The binding site on this DUF4920 domain-containing protein from Hymenobacteraceae poses two chemical problems at once. One part, built from strands and loops, mixes aromatic rings and cysteines with basic side chains. The other, largely helical, sets a phenylalanine and a histidine among carboxylates. A binder has to cover the nonpolar surface of both without leaving the charges stranded.

Target sequence: MKKHLLPAAVALTLIVGSCTKNAETPQAIAQAPTEKVATYGDTITAEGAITAEKLPSLLASQDSAKAKVATNVLEVCQAKGCWMKVAVEGQEPMRVTFKNYGFFMPKDIVGKEVVFEGVALKDTISVEDQRHFAEDAGKSKEEIAAITKPKPSITFVASGVQVKEGEAKDN

Starting minibinder: QSREENLLQYFYYKMKYYLPNSFKEFEKLYKKKYPEPQPFFDKDKAFLEFLLKKYPKSSMIQKFKRQLQQ

A model of the two together, with the target as the first chain:
Amino acid sequence: MKKHLLPAAVALTLIVGSCTKNAETPQAIAQAPTEKVATYGDTITAEGAITAEKLPSLLASQDSAKAKVATNVLEVCQAKGCWMKVAVEGQEPMRVTFKNYGFFMPKDIVGKEVVFEGVALKDTISVEDQRHFAEDAGKSKEEIAAITKPKPSITFVASGVQVKEGEAKDN
Amino acid sequence: QSREENLLQYFYYKMKYYLPNSFKEFEKLYKKKYPEPQPFFDKDKAFLEFLLKKYPKSSMIQKFKRQLQQ
Repeated sequence: MKKHLLPAAVALTLIVGSCTKNAETPQAIAQAPTEKVATYGDTITAEGAITAEKLPSLLASQDSAKAKVATNVLEVCQAKGCWMKVAVEGQEPMRVTFKNYGFFMPKDIVGKEVVFEGVALKDTISVEDQRHFAEDAGKSKEEIAAITKPKPSITFVASGVQVKEGEAKDN
Repeated sequence: QSREENLLQYFYYKMKYYLPNSFKEFEKLYKKKYPEPQPFFDKDKAFLEFLLKKYPKSSMIQKFKRQLQQ
């Protein structure tokens, strides 16, 4: 026998708190409008760029994410400029390629600041592929055998890039 | 460039990064076989075929082969 009369003891008062952010024009904390930038691909702005070490969190639940990233160029393909490697704080450098290979980087931008916008792509490097890479690099049998787990990998396909020139280049 | 040519070029440089000594091996063999200049993407295709033979079970290389065939 079930007697299920619940005393109505507690009114849960839901306080409807609207956390409405005031719409306000972002104020630039650091203004650098006099700096020259070289633009490649789509025109982009530097505002709202994130650092590259934040990309893993954007990809936590999805295989790709739109992003705008600011960092430094570590390496550029010396053949055609069709990829670059960029700094990722506390992590391996990230490889960046360019949408549809419709534009390339100048070869002489190593060390410069860059902002790029596009799509970050999550992938996983298999144990087998990691071991192939290690074998190619001449790693010992012991070093190769120590590779037992898939490794996360992030790459980026940029649709637009700004390279910070640092100084004016007017003729 | 076509979609195929873009994918071949992306793959070529990605594998040169991950497998630089295999790339040097391939380049030596390719230059010996083809001492004359070849059409631009023939080398990229040849490198893919070289790597498919050397690492037939590579998931990364097999994934690229599938993307190229789409």

All structures and outcomes here come from computational prediction, and none from an assay. Mutations are always in the 70-residue binder, so any higher residue number belongs to the target. The binder lays its first helix across the strands and loops, and meets the helical part mainly with the starts of its second and fourth helices and the loops preceding them.

## Mutant 1: Leu7Met/Gln9Phe/Tyr13Met

In the first helix, Leu7 has no steady partner, Gln9 grazes the target around Lys80 and Tyr101, and Tyr13 rests on Ala79 and Cys82. Together the mutations are predicted to strengthen binding, and all are kept. Met7 reaches Tyr101, Phe9 covers Ala79, Lys80 and Cys82, and Met13 meets Cys77 and Ala79. Binder Asn6 also gains Phe104, while Tyr10 gains Cys82 and Trp83. Broader nonpolar burial probably explains the gain.

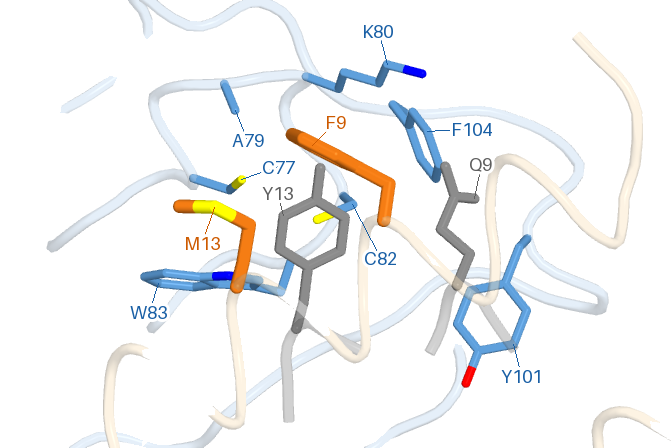
Tyr13Met and Gln9Phe, with old side chains gray, new ones orange, and target residues including Cys77, Ala79, Lys80 and Cys82 blue. The close-ups each come from a single predicted structure, whose polar contacts are dashed; some don't hold up in repeat predictions, and the text doesn't count them.

## Mutant 2: Tyr17Glu/Ser59Gln

In the best design so far, Tyr17 of the first helix hydrogen-bonds to target Lys85, and Ser59 of the fourth makes a backbone hydrogen bond to Asp129. Predicted affinity rises, so both mutations carry forward. Glu17 forms salt bridges with Lys85 and Arg95, while Gln59 keeps the backbone bond and leans on Ser126. A carboxylate pairing with two cations is the likelier contributor, though it is not tested alone.

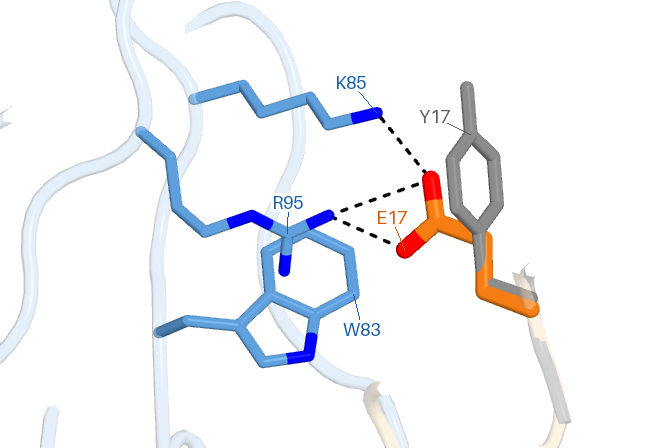
Tyr17Glu beside target Trp83, Lys85 and Arg95.

## Mutant 3: Met13Asp/Phe40Asp/Gln59Ser

Met13 now lies against target Cys77 and Cys82, Phe40 in the third helix has no steady contact, and Gln59 touches Ser126 and Asp129. The calculation favors this mutant, which becomes the best design so far. Asp13 hydrogen-bonds to Trp83, and the restored Ser59 to Ser126 and Asp129. Asp40 remains unengaged. Short polar side chains finding partners may account for the improvement.

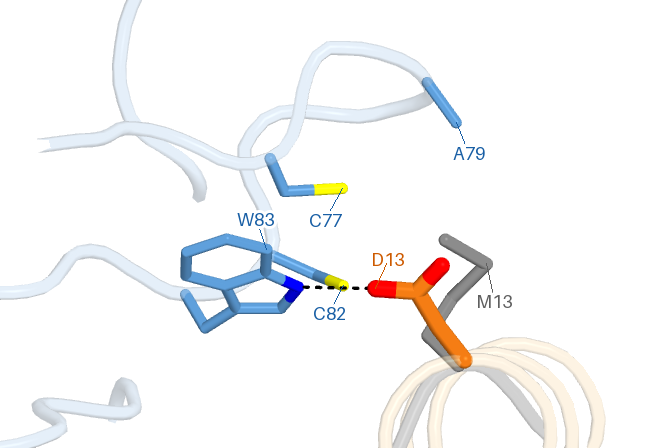
Met13Asp with target Cys77, Ala79, Cys82 and Trp83.

## Mutant 4: Asn6Glu/Lys57Gly

Asn6 hydrogen-bonds to the backbone of target Tyr101 and nestles against that residue and Phe104, while loop residue Lys57 only brushes Glu128. The predicted effect is negative. Glu6 keeps the packing and gains a salt bridge to Lys80, but loses the backbone bond. That may be a poor trade, or glycine may loosen the loop.

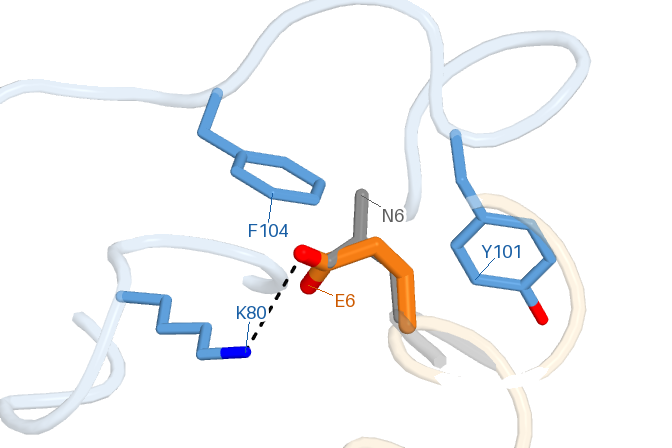
Asn6Glu among target Lys80, Tyr101 and Phe104.

## Mutant 5: Met7Phe/Tyr10Gln/Tyr55Thr

Met7 touches target Tyr101, Tyr10 spans Cys82, Trp83, Arg95, Thr97 and Tyr101, and loop residue Tyr55 rests on His132. Predicted affinity falls sharply. Phe7 and Gln10 each contact only Tyr101, Thr55 hardly reaches His132, and Asn6 loses its backbone bond. Removing two tyrosine rings probably costs more than a new salt bridge from Asp13 to target Arg95 repays.

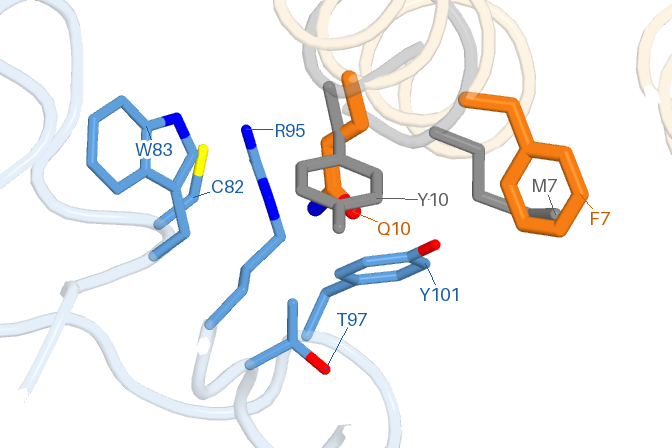
Tyr10Gln and Met7Phe near target Trp83, Arg95 and Tyr101.

## Mutant 6: Phe9Met/Tyr10Arg/Asn21Tyr

Phe9 covers the target loop around Lys80, Tyr10 fills the neighboring patch, and Asn21 in the second helix makes two hydrogen bonds with Asp136. This combination is strongly disfavored by the calculation. No reliable bound arrangement emerges, so new contacts cannot be read. One plausible problem is an arginine placed beside the positive charge of target Arg95.

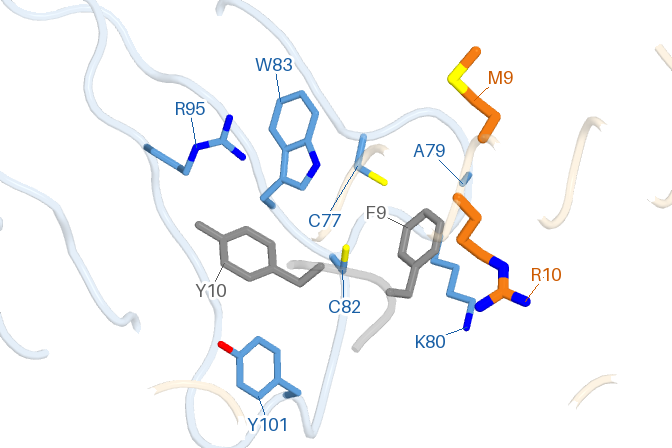
Tyr10Arg and Phe9Met, overlaid on the earlier design's pose, near target Lys80, Trp83 and Arg95.

## Mutant 7: Glu17Gln/Pro20Arg/Lys57His

Glu17 pairs with target Lys85 and Arg95, whereas Pro20 and Lys57 merely skim Asp136 and Glu128, respectively. The mutations are predicted to weaken binding. Gln17 retains just a hydrogen bond to Arg95, Arg20 adds a backbone bond to Asp136, and His57 stays marginal. Since glutamine is nearly glutamate's shape, the missing charge is the natural suspect.

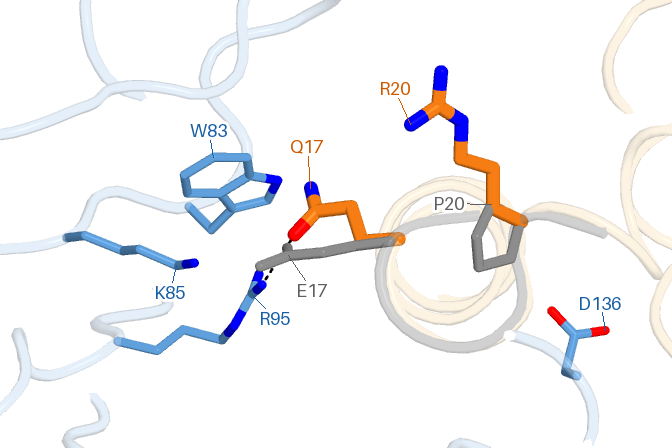
Glu17Gln and Pro20Arg with target Lys85, Arg95 and Asp136.

## Mutant 8: Glu17Leu/Tyr18Phe/Leu19Phe

Beside the salt-bridging Glu17, Tyr18 lies on target Phe133, and Leu19 in the following loop touches Phe133 and Asp136. Here predicted affinity falls. Both new phenylalanines preserve those contacts, and Phe19 adds His132, but Leu17 scarcely meets Arg95. The extra packing apparently cannot replace the ion pairs.

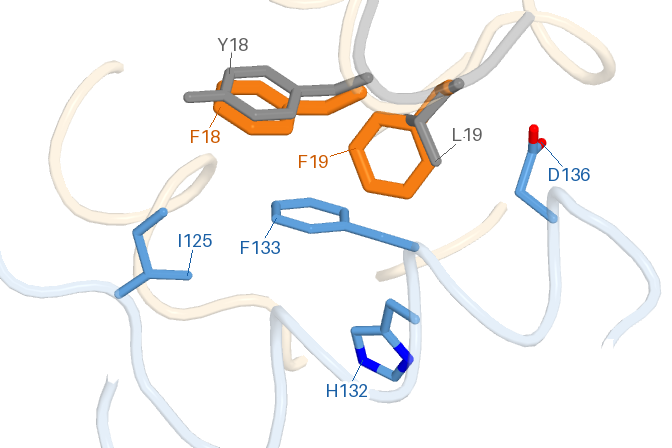
Leu19Phe and Tyr18Phe against target His132, Phe133 and Asp136.

## Mutant 9: Tyr18Phe/Leu19Pro/Asp42Glu

Tyr18 and Leu19 share target Phe133, while Asp42 in the third helix has no lasting contact. The predicted effect is strongly negative, and the binder cannot be placed with confidence. Proline is the likeliest cause, since it removes a backbone NH and restricts the turn out of the first helix, whereas the other mutations are conservative.

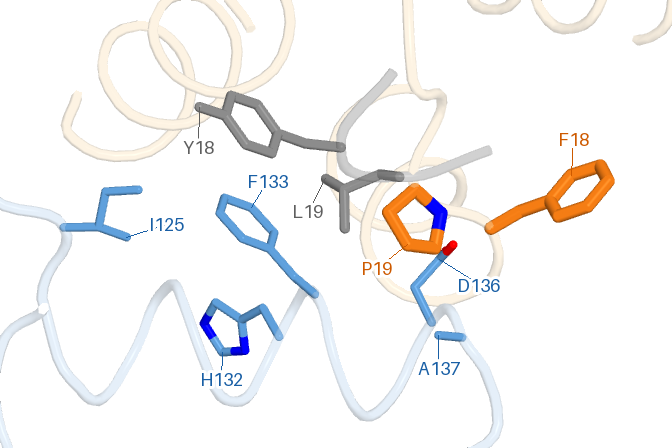
Tyr18Phe and Leu19Pro, superposed on the earlier design's pose, near target Phe133 and Asp136.

## Mutant 10: Tyr10Phe/Glu17Leu

Tyr10 covers the target patch that includes Cys82 and Trp83, and Glu17 bridges Lys85 and Arg95. The pair is predicted to weaken binding greatly. Phe10 keeps most of the patch but loses Cys82, and Leu17 disengages. Leu17 also appears in the milder mutant 8, which hints that the tyrosine hydroxyl matters, although the accompanying mutations differ.

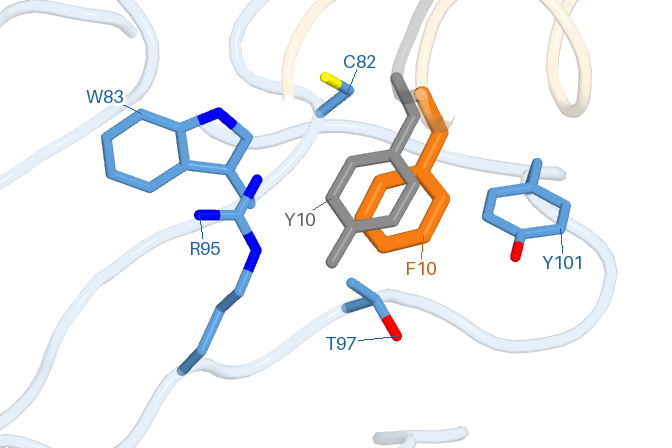
Tyr10Phe with target Cys82, Trp83, Arg95, Thr97 and Tyr101.

## Mutant 11: Tyr10Trp/Tyr55Glu

These tyrosines serve opposite parts of the site, Tyr10 around target Trp83 and Tyr55 on His132. The calculation heavily disfavors replacing them. Trp10 holds only Thr97 and Tyr101, while Glu55 stays on His132 and adds a hydrogen bond. That points to the indole, which seems to fit the patch poorly despite its larger surface.

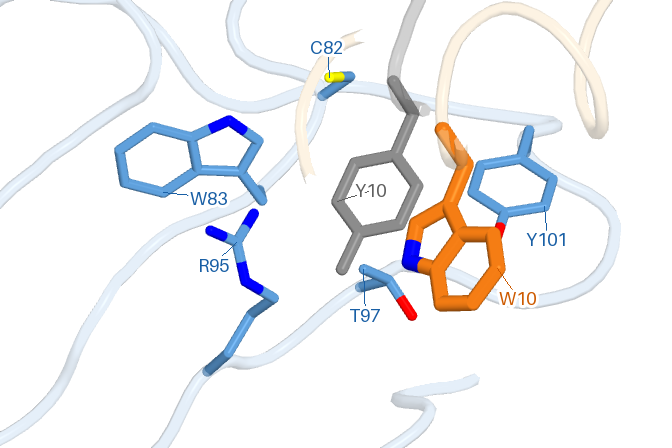
Tyr10Trp amid target Cys82, Trp83, Arg95, Thr97 and Tyr101.

## Mutant 12: Asn6Gln/Tyr18Trp/Ser58Tyr

Asn6 bonds to the target backbone at Tyr101, Tyr18 contacts Phe133, and loop residue Ser58 hydrogen-bonds to Asp129. Predicted affinity falls steeply, leaving no trustworthy model of the complex. Every replacement is larger, so crowding is plausible, but there are no contacts to show where.

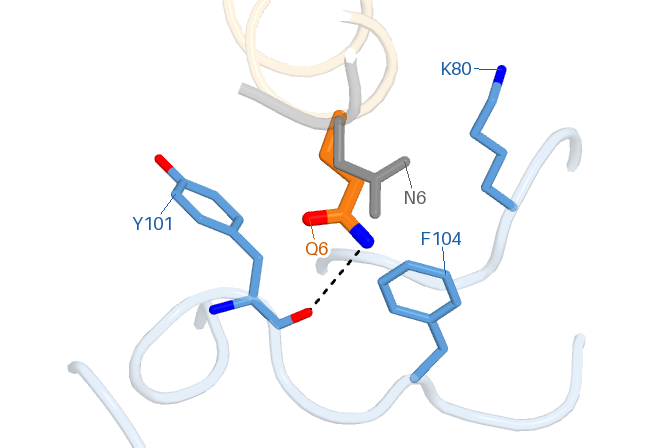
Asn6Gln near target Lys80, Tyr101 and Phe104.

## Mutant 13: Asn21Arg/Met60Tyr

Asn21 is doubly hydrogen-bonded to target Asp136, and Met60 in the fourth helix sits on Ile125 and Phe133, with a backbone bond to Asp129. The calculation disfavors this mutant. Tyr60 preserves methionine's contacts, but Arg21 loses the bond to the Asp136 backbone, and Ser59 releases Ser126. Those polar losses may outweigh the contacts gained nearby.

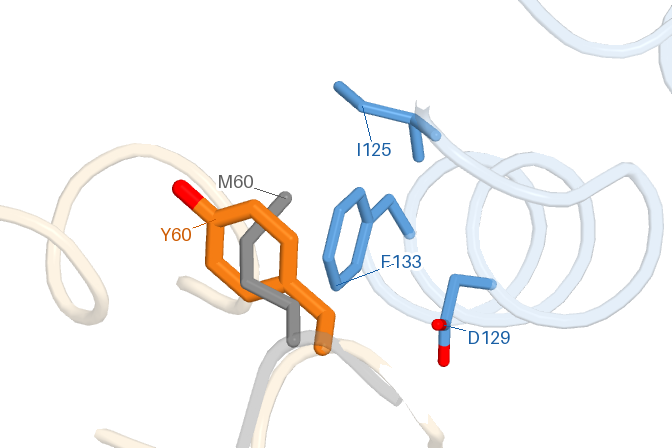
Met60Tyr beside target Ile125, Asp129 and Phe133.

## Mutant 14: Met7Leu/Pro35Lys/Lys57Asn

Met7 leans on target Tyr101. In the binder's loops, Pro35 has no steady partner and Lys57 grazes Glu128. The effect on predicted binding is negative. Leu7 still meets Tyr101 and the loop positions stay peripheral, so the contacts do not explain the loss.

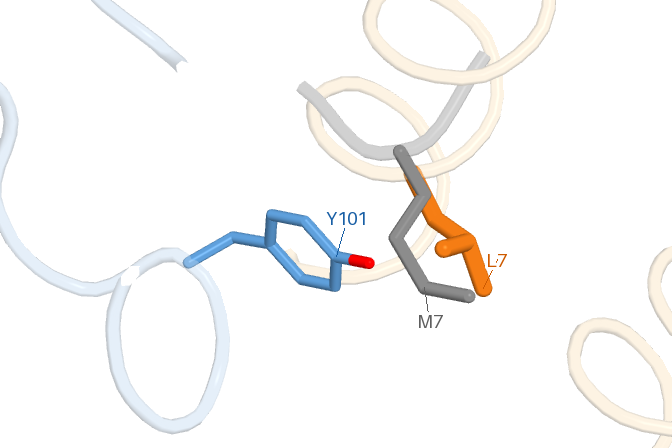
Met7Leu next to target Tyr101.

## Mutant 15: Pro20Asn/Ser59Tyr/Met60Gln

Pro20 lightly touches target Asp136, Ser59 hydrogen-bonds to Ser126 and Asp129, and Met60 covers Ile125 and Phe133. Binding is predicted to weaken. Asn20 gains a backbone bond to Asp136, but Tyr59 makes only a backbone bond to Asp129, and Gln60 leaves the nonpolar pair while staying on Asp129. Losing both the serine's bonds and the methionine's packing is the probable cost.

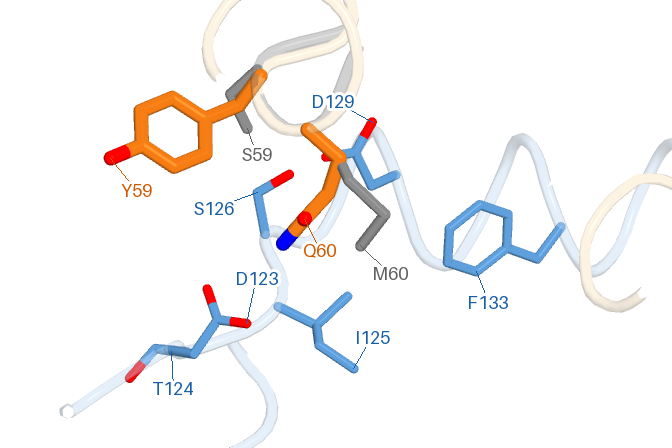
Met60Gln and Ser59Tyr with target Ile125, Ser126, Asp129 and Phe133.

## What this target wants

The best design overall is mutant 3, with predicted binding far stronger than that of the start. It carries Leu7Met/Gln9Phe/Tyr13Asp/Tyr17Glu/Phe40Asp, with position 59 back at serine.

Final sequence: QSREENMLFYFYDKMKEYLPNSFKEFEKLYKKKYPEPQPDFDKDKAFLEFLLKKYPKSSMIQKFKRQLQQ

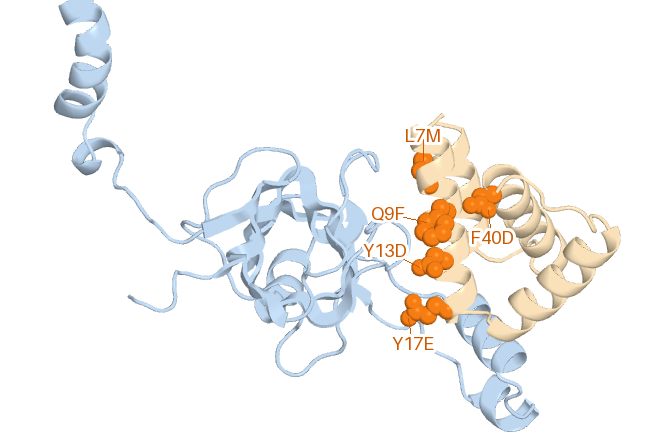
The final complex, with the target pale blue, the binder pale orange, and side chains that differ from the start as orange spheres.

Because mutations always come in groups, preferences at single positions are inferences. Against the target's strands and loops, the predictions favor tyrosine at binder position 10 and a carboxylate at 17 to pair with Lys85 and Arg95. Around these, they favor Asn6 and Met7 at target Tyr101, Phe9 over Ala79, Lys80 and Cys82, and a small hydrogen-bond acceptor at 13 for Trp83.

On the acidic side, the predictions favor compact polar residues, with binder Asn21 and Ser22 at Asp136, and Ser58 and Ser59 at Asp129. Binder Lys63 pairs with Asp123, although it and Ser22 are never varied. Tyr18, Leu19 and Met60 supply nonpolar cover for target Phe133, and Tyr55 covers His132.

The calculations argue against replacing Tyr10, even with another aromatic, neutralizing position 17, putting proline at 19 or a polar amide at 60, and placing bulky rings at 21, 58 or 59, where short side chains hydrogen-bond to the target.